Mutating a minibinder against a bacterial ferredoxin

The starting design is an 81-residue minibinder, mostly helical, with a short strand at its C terminus. Its target is a bacterial ferredoxin.

Starting sequence: SEMDEIIERFLAEIADASDEEMKEKLNAFRLRVLEERAREYARRGGSPESPRAFIRYIAELLLELLENNPRLSKFFEIEYN

Target sequence: MVAAGFAKMGIETARRHVFLCPGPECCAREAGLATWDELKARLKACGAPALRTKAECLRICAGGPWMVVYPEGTWYGGVTPERCERIVKEHVEGGRPVAEWIVRTQPLEGGGA

This is the structural model for those sequences.
């Protein structure tokens, strides 16, 4: 409840939403949770206005931890804490997706189809 | 609306779902919501939706689901920073 209340306050300011799958199906749970903790720390340290969602299943059963950054719809695989730090710095804060780790881009503005 | 129907169907599907079934249904629901949001955007003439409007819509939906269905907190969390 308290965390949800803070998320509501952030809705008006957030420019990005980061989804993380921390396993256990896509990767070891402890590895996924380490990345989740790093994501929290990096977003707080950089001050970039972002929401983050920990979600248990993204339908990909290997290659995790998986991270998706919206609004671009950029999917990153194998996101270790070190990769997470760089993704937050370059993509979330800097607006530049980290091309070498992108597995897929699925923007939501492709309507009409 | 079509989004309302997607949400209502999901809520009915999870009423008796096991935790295992819930994971699959939640992921399918996420995809259906994202697809329908894109279609609603296109029906409004295709004008670019601002990143903040998109982020706000999805965040509000997820928060509402958690508030009305506390069981879902077991499967996802949403936080600001």

The binder's strand, F76 to Y80, pairs with the target strand around R52 and K54, and binder Y80 lies between the target's N-terminal helical segment and its P49 loop. Helix 3 of the binder lays I55, A59, L62 and L63 across target I11, H17, F19 and their neighbours. On helix 2, binder N27 meets the target's C57 to R59 loop, and binder L34 rests on target Y70. All structures and binding effects here are computed, and none has been tested experimentally.

1. The mutation is Y to K at position 80. By the model's reckoning, this variant is a weaker binder than the starting design, which remains the incumbent. Binder Y80 lies against target G10, A14, P49, A50 and L51 and hydrogen bonds to target T13. The variant cannot be placed reliably, but a flexible, charged lysine is probably a poor substitute for a ring in this largely nonpolar site.

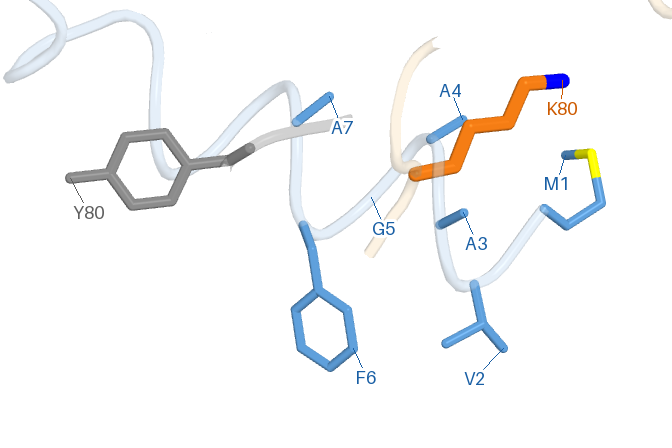
Y to K at position 80, overlaid on the earlier pose, with the old side chain gray, the new one orange and target M1 to A7 blue. In every panel, a dashed line is a polar contact in that particular model; only those that persist from model to model count as bonds in the text.

2. Introducing E to R at position 64 is predicted to raise binding, and the variant becomes the incumbent. Neither side chain at this helix 3 position makes a lasting contact with the target. Elsewhere, binder A38 meets target P107 and binder I55 meets target Y70, while binder E79 loses its salt bridge to target R52. Any benefit of the charge reversal appears indirect.

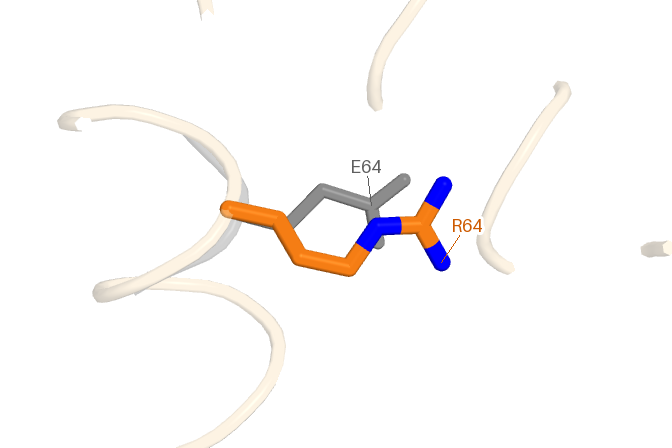
E to R at position 64, with no target residue near enough to draw.

3. After K to N at position 23 and L to E at position 63, the binder is expected to hold the target far more loosely than the incumbent does. Binder K23 touches target E56, and binder L63 nestles among target A4, A7, K8 and I11. No dependable pose emerges for the variant. Burying a carboxylate in place of leucine is a plausible cost, though the two mutations are not separated.

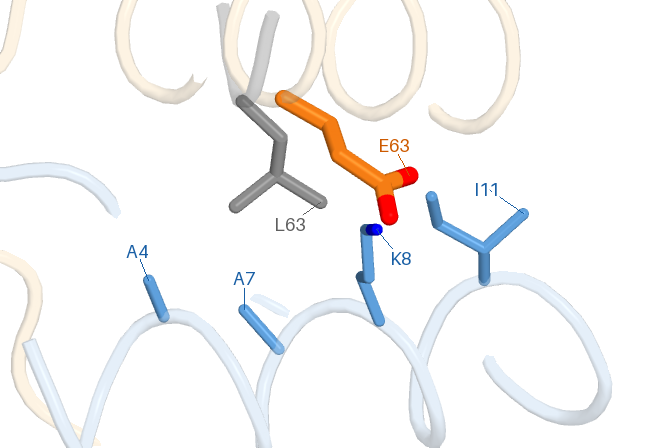
L to E at position 63, overlaid on the earlier pose beside target A4, A7, K8 and I11.

4. R to Y at position 56 with F to E at position 75 — predicted call: much worse. In the incumbent, R56 leans on target I11, and F75 grazes target K54, A55 and E56 just ahead of the binder's strand. The variant's placement is uncertain, so the contacts cannot assign blame. Both mutations make the binder more negative, and losing the phenylalanine might also disturb its own packing.

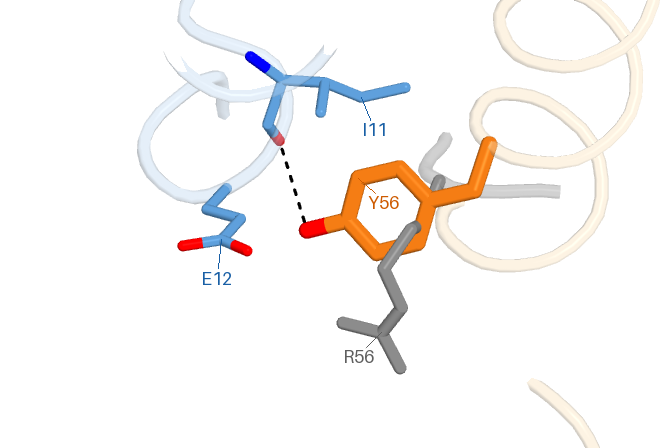
R to Y at position 56, with target I11 and E12.

5. The mutation is N to S at position 27. According to the prediction, this variant binds better than the incumbent, and it takes over. Binder N27 by now only brushes target L58, whereas S27 sits against target C57 and R59 and hydrogen bonds to the latter. Binder E24 gains a salt bridge to target R59, and binder L31 reaches target W75. The shorter side chain probably lets helix 2 settle closer to the loop.

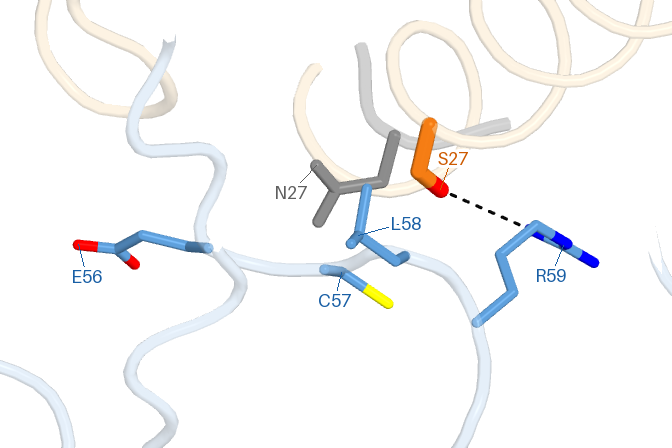
N to S at position 27, with target E56, C57, L58 and R59.

6. With Y to K at position 80 on this new incumbent, modelled binding is severely impaired. The tyrosine's contacts with target G10, T13 and P49 to L51 give way to a lysine that touches target M9 and hydrogen bonds to the backbone of target K8, while its own backbone bonds to target R52. Binder L63 also leaves target A7 and K8. The new polar contacts apparently cannot repay the lost packing.

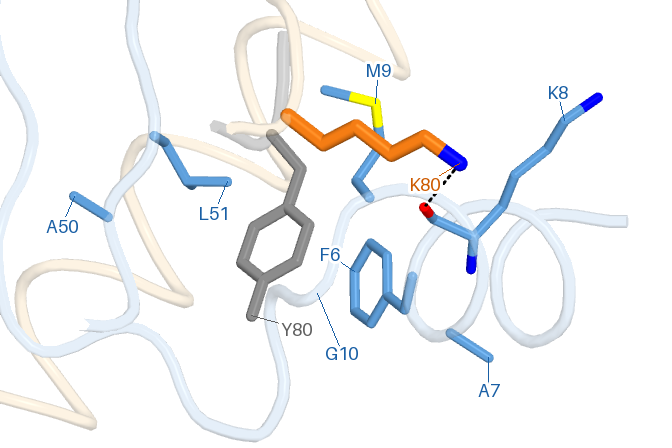
Y to K at position 80, with target F6 to G10, A50 and L51.

7. The mutation is E to Q at position 77, in the strand. The model rates this variant a weaker binder than the incumbent. Glutamine keeps the backbone pairing with target K54 but turns the salt bridge into a neutral hydrogen bond, which suggests that the charge helps. Binder I78 gains packing on target A7 and L51, while helix 2 loses contacts with target F19, R59 and W75.

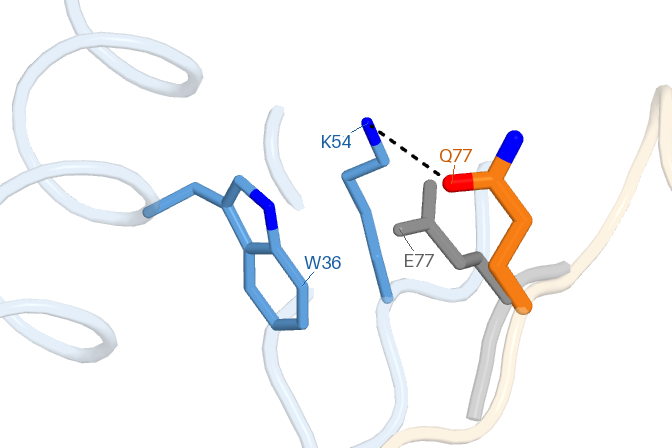
E to Q at position 77, with target W36 and K54.

8. Introducing R to K at position 39 is predicted to lower binding sharply. Binder R39, on helix 2, forms a salt bridge with target E109, whereas lysine finds no stable partner despite having the same charge. Along that helix, L31 comes off target W75 and L34 off target F19, although Y41 picks up target E109. Arginine's longer reach and broad guanidinium group may help seat the helix.

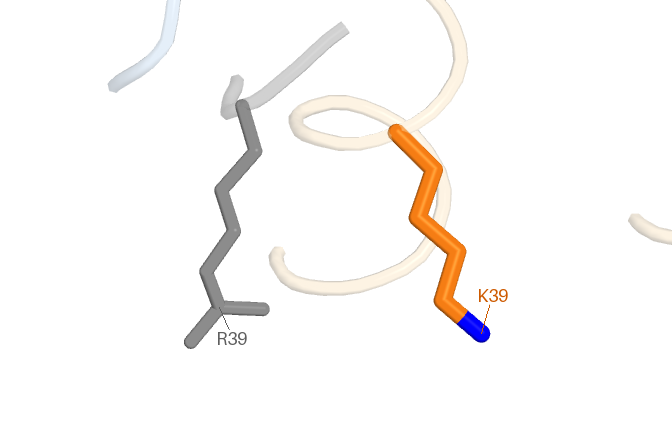
R to K at position 39, with the old binder overlaid on the new pose and no target residue near enough to draw.

9. After E to R at position 35 and F to L at position 54, the modelled binder holds on more loosely than the incumbent. Binder E35 skims target L108, and arginine loses even that. Binder F54 rests on target Y70 and P71, whereas leucine meets target L108 instead. Helix 2 again loses its contacts with target F19 and W75. A ring may suit the Y70 patch better, but either mutation could be responsible.

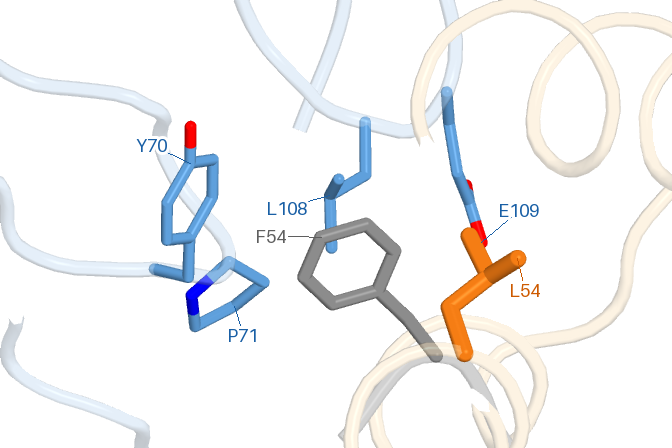
F to L at position 54, with target Y70, P71, L108 and E109.

10. A to F at position 59 with I to Y at position 78 — computed call: far worse. Binder A59 faces target I11 from helix 3, and binder I78 faces target H17 from the strand. The model finds no convincing arrangement for the variant. Both mutations add a large ring where a smaller side chain already reaches the target, so crowding at either site is a reasonable guess.

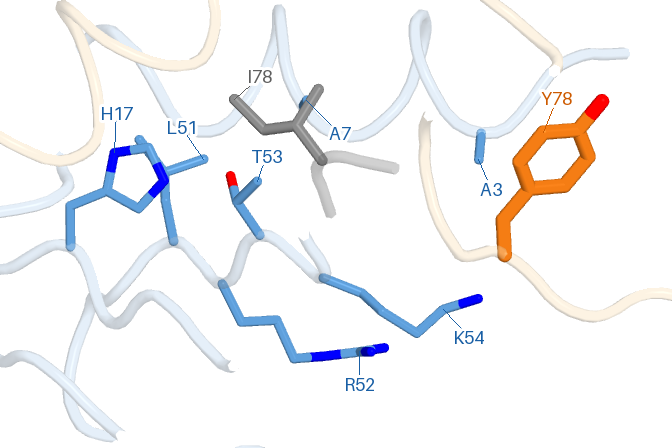
I to Y at position 78, overlaid on the earlier pose near target A3, A7, H17 and L51 to K54.

11. The mutations are R to M at position 30 and N to E at position 68. The variant is predicted to bind better than the incumbent, and both are carried forward. Binder R30 hydrogen bonds to the backbone of target C57, while methionine lies against target F19, and neighbouring binder L31 gains target L58. Position 68 has no consistent target contact in either form. Added hydrophobic packing is a likely explanation, though neither mutation is tested alone.

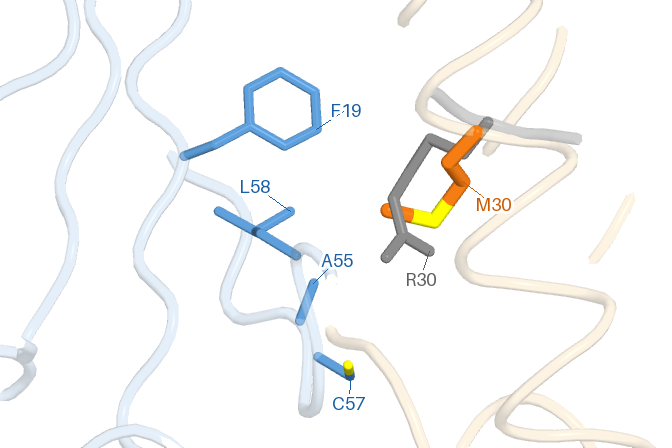
R to M at position 30, with target F19, A55, C57 and L58.

12. Under A to D at position 28 and E to Q at position 77, predicted binding is roughly preserved, and the incumbent stays. Binder A28 hardly reaches target R59, but aspartate forms a salt bridge with it. Binder Q77 again trades its salt bridge to target K54 for a hydrogen bond. Since Q77 alone is unfavorable in variant 7, on an earlier background, one ion pair may be offsetting the loss of another.

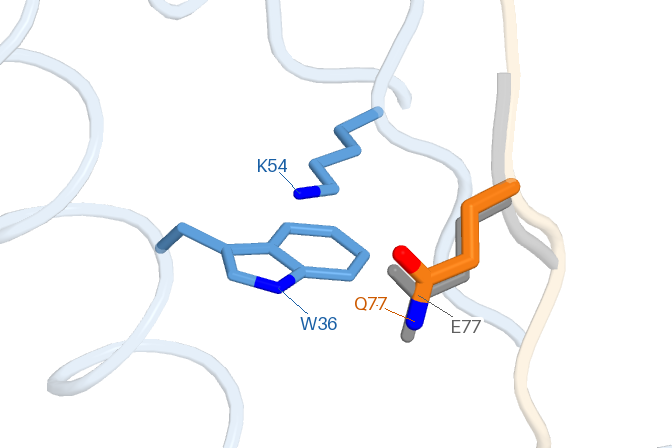
E to Q at position 77, beside target W36 and K54.

13. The mutations are K to A at position 74 and Y to I at position 80. By the model's estimate, this is a weaker binder than the incumbent. Position 74 only grazes target E56 either way. Isoleucine contacts target A7, G10, I11 and L51 but gives up target P49, A50 and the T13 hydrogen bond, and binder N81 loses its backbone pairing with target A50. Hydrophobicity alone may not replace tyrosine, though position 74 could contribute.

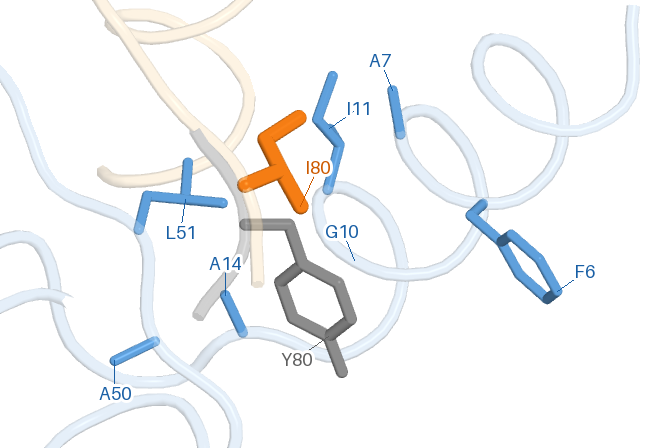
Y to I at position 80, with target A7, G10, I11, A50 and L51.

14. Introducing A to T at position 38 and Y to F at position 57 is expected to raise binding, and this variant becomes the incumbent. On helix 2, threonine turns alanine's marginal contact with target Q106 into proper packing, plausibly by filling a small gap. Position 57 makes no sustained target contact with or without its hydroxyl, so any effect there is presumably indirect. This comparison cannot divide the credit.

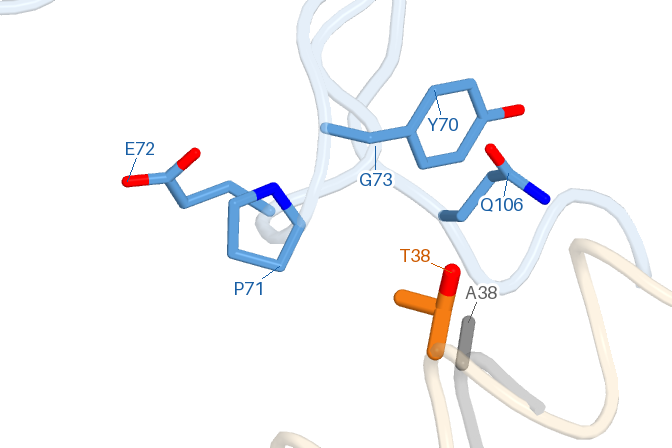
A to T at position 38, with target Y70 to G73 and Q106.

15. After I to T at position 78 and E to L at position 79, the binder's predicted grip is far looser than the incumbent's. Threonine loses isoleucine's contact with target H17. Leucine only skims target W36 and R52, and the backbone hydrogen bond from position 79 to target R52 disappears. Binder E35 also lets go of target P107 and L108. Together the mutations appear to loosen the strand pairing.

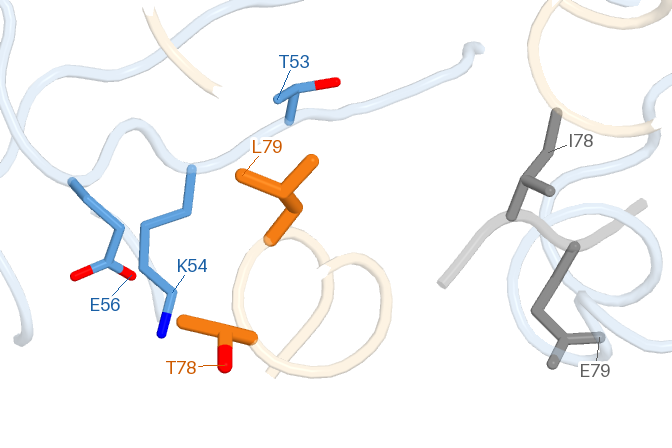
I to T at position 78 and E to L at position 79, with the old binder overlaid on the new pose near target T53, K54 and E56.

16. T to A at position 38 with Y to K at position 80 — modelled call: much worse. Alanine gives up the packing on target Q106 and just brushes target P71. Lysine abandons the tyrosine's site for a faint contact with target A7. Binder E35 loses its hydrogen bond to target Q106, and binder L63 slips off target A7 and K8, so separate parts of the interface seem to suffer together.

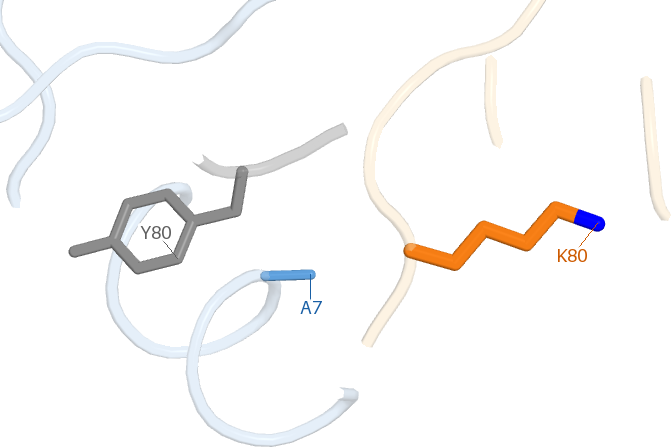
Y to K at position 80, with the old binder overlaid on the new pose near target A7.

17. The mutation is Y to K at position 80 alone. According to the prediction, the variant binds worse than the incumbent. Of the tyrosine's partners, lysine keeps only target G10. Binder L63 loses target I11, and binder E67 loses its salt bridge to target K8. The drop is milder than in variant 16, which differs only at position 38, suggesting that T38 helps, at least alongside K80.

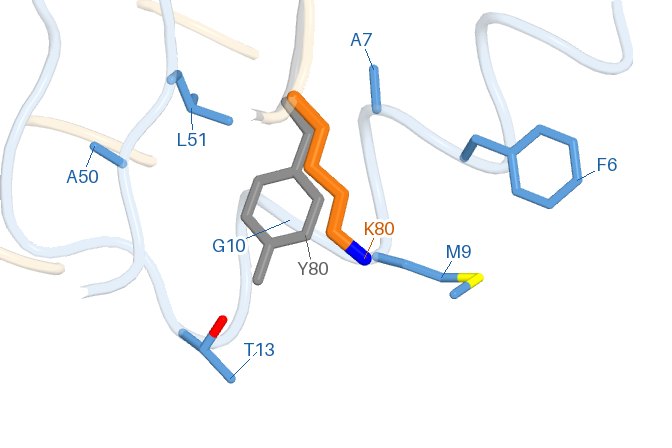
Y to K at position 80, with target A7, G10, T13, A50 and L51.

The best design is variant 14, which has a confidently modelled interface and is predicted to bind far better than the start. It carries N to S at position 27, R to M at 30, A to T at 38, Y to F at 57, E to R at 64 and N to E at 68.

Final sequence: SEMDEIIERFLAEIADASDEEMKEKLSAFMLRVLEERTREYARRGGSPESPRAFIRFIAELLLRLLEENPRLSKFFEIEYN

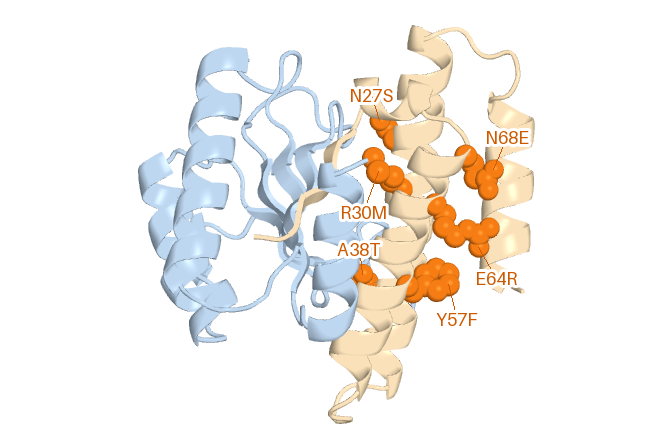
The final complex, with the target pale blue, the binder pale orange and the side chains that differ from the start as orange spheres.

The predictions favor a binder whose strand pairs with the target backbone from A50 to E56. The clearest preference is for tyrosine at position 80, packed between target G10 and P49 to L51 and hydrogen bonded to target T13. Glutamate is preferred at 77, opposite target K54. Evidence from paired mutations also supports keeping binder I78 on target H17, E79 on target R52, F54 on target Y70 and P71, and a small A59 and nonpolar L63 over target I11.

On helix 2, the predictions favor a small polar serine at 27 beside target R59, threonine at 38 against target Q106, and arginine at 39, although that residue ends up against target P107 without its earlier salt bridge. Nonpolar residues at 30, 31 and 34 appear to suit the surface around target F19, L58, Y70 and W75. Lysine at 80 or 39 is disfavored, as is glutamine alone at 77. With less certainty, since the mutations come in pairs, the predictions also argue against acids at 63 or 75, bulky rings at 59 or 78, and threonine at 78 with leucine at 79.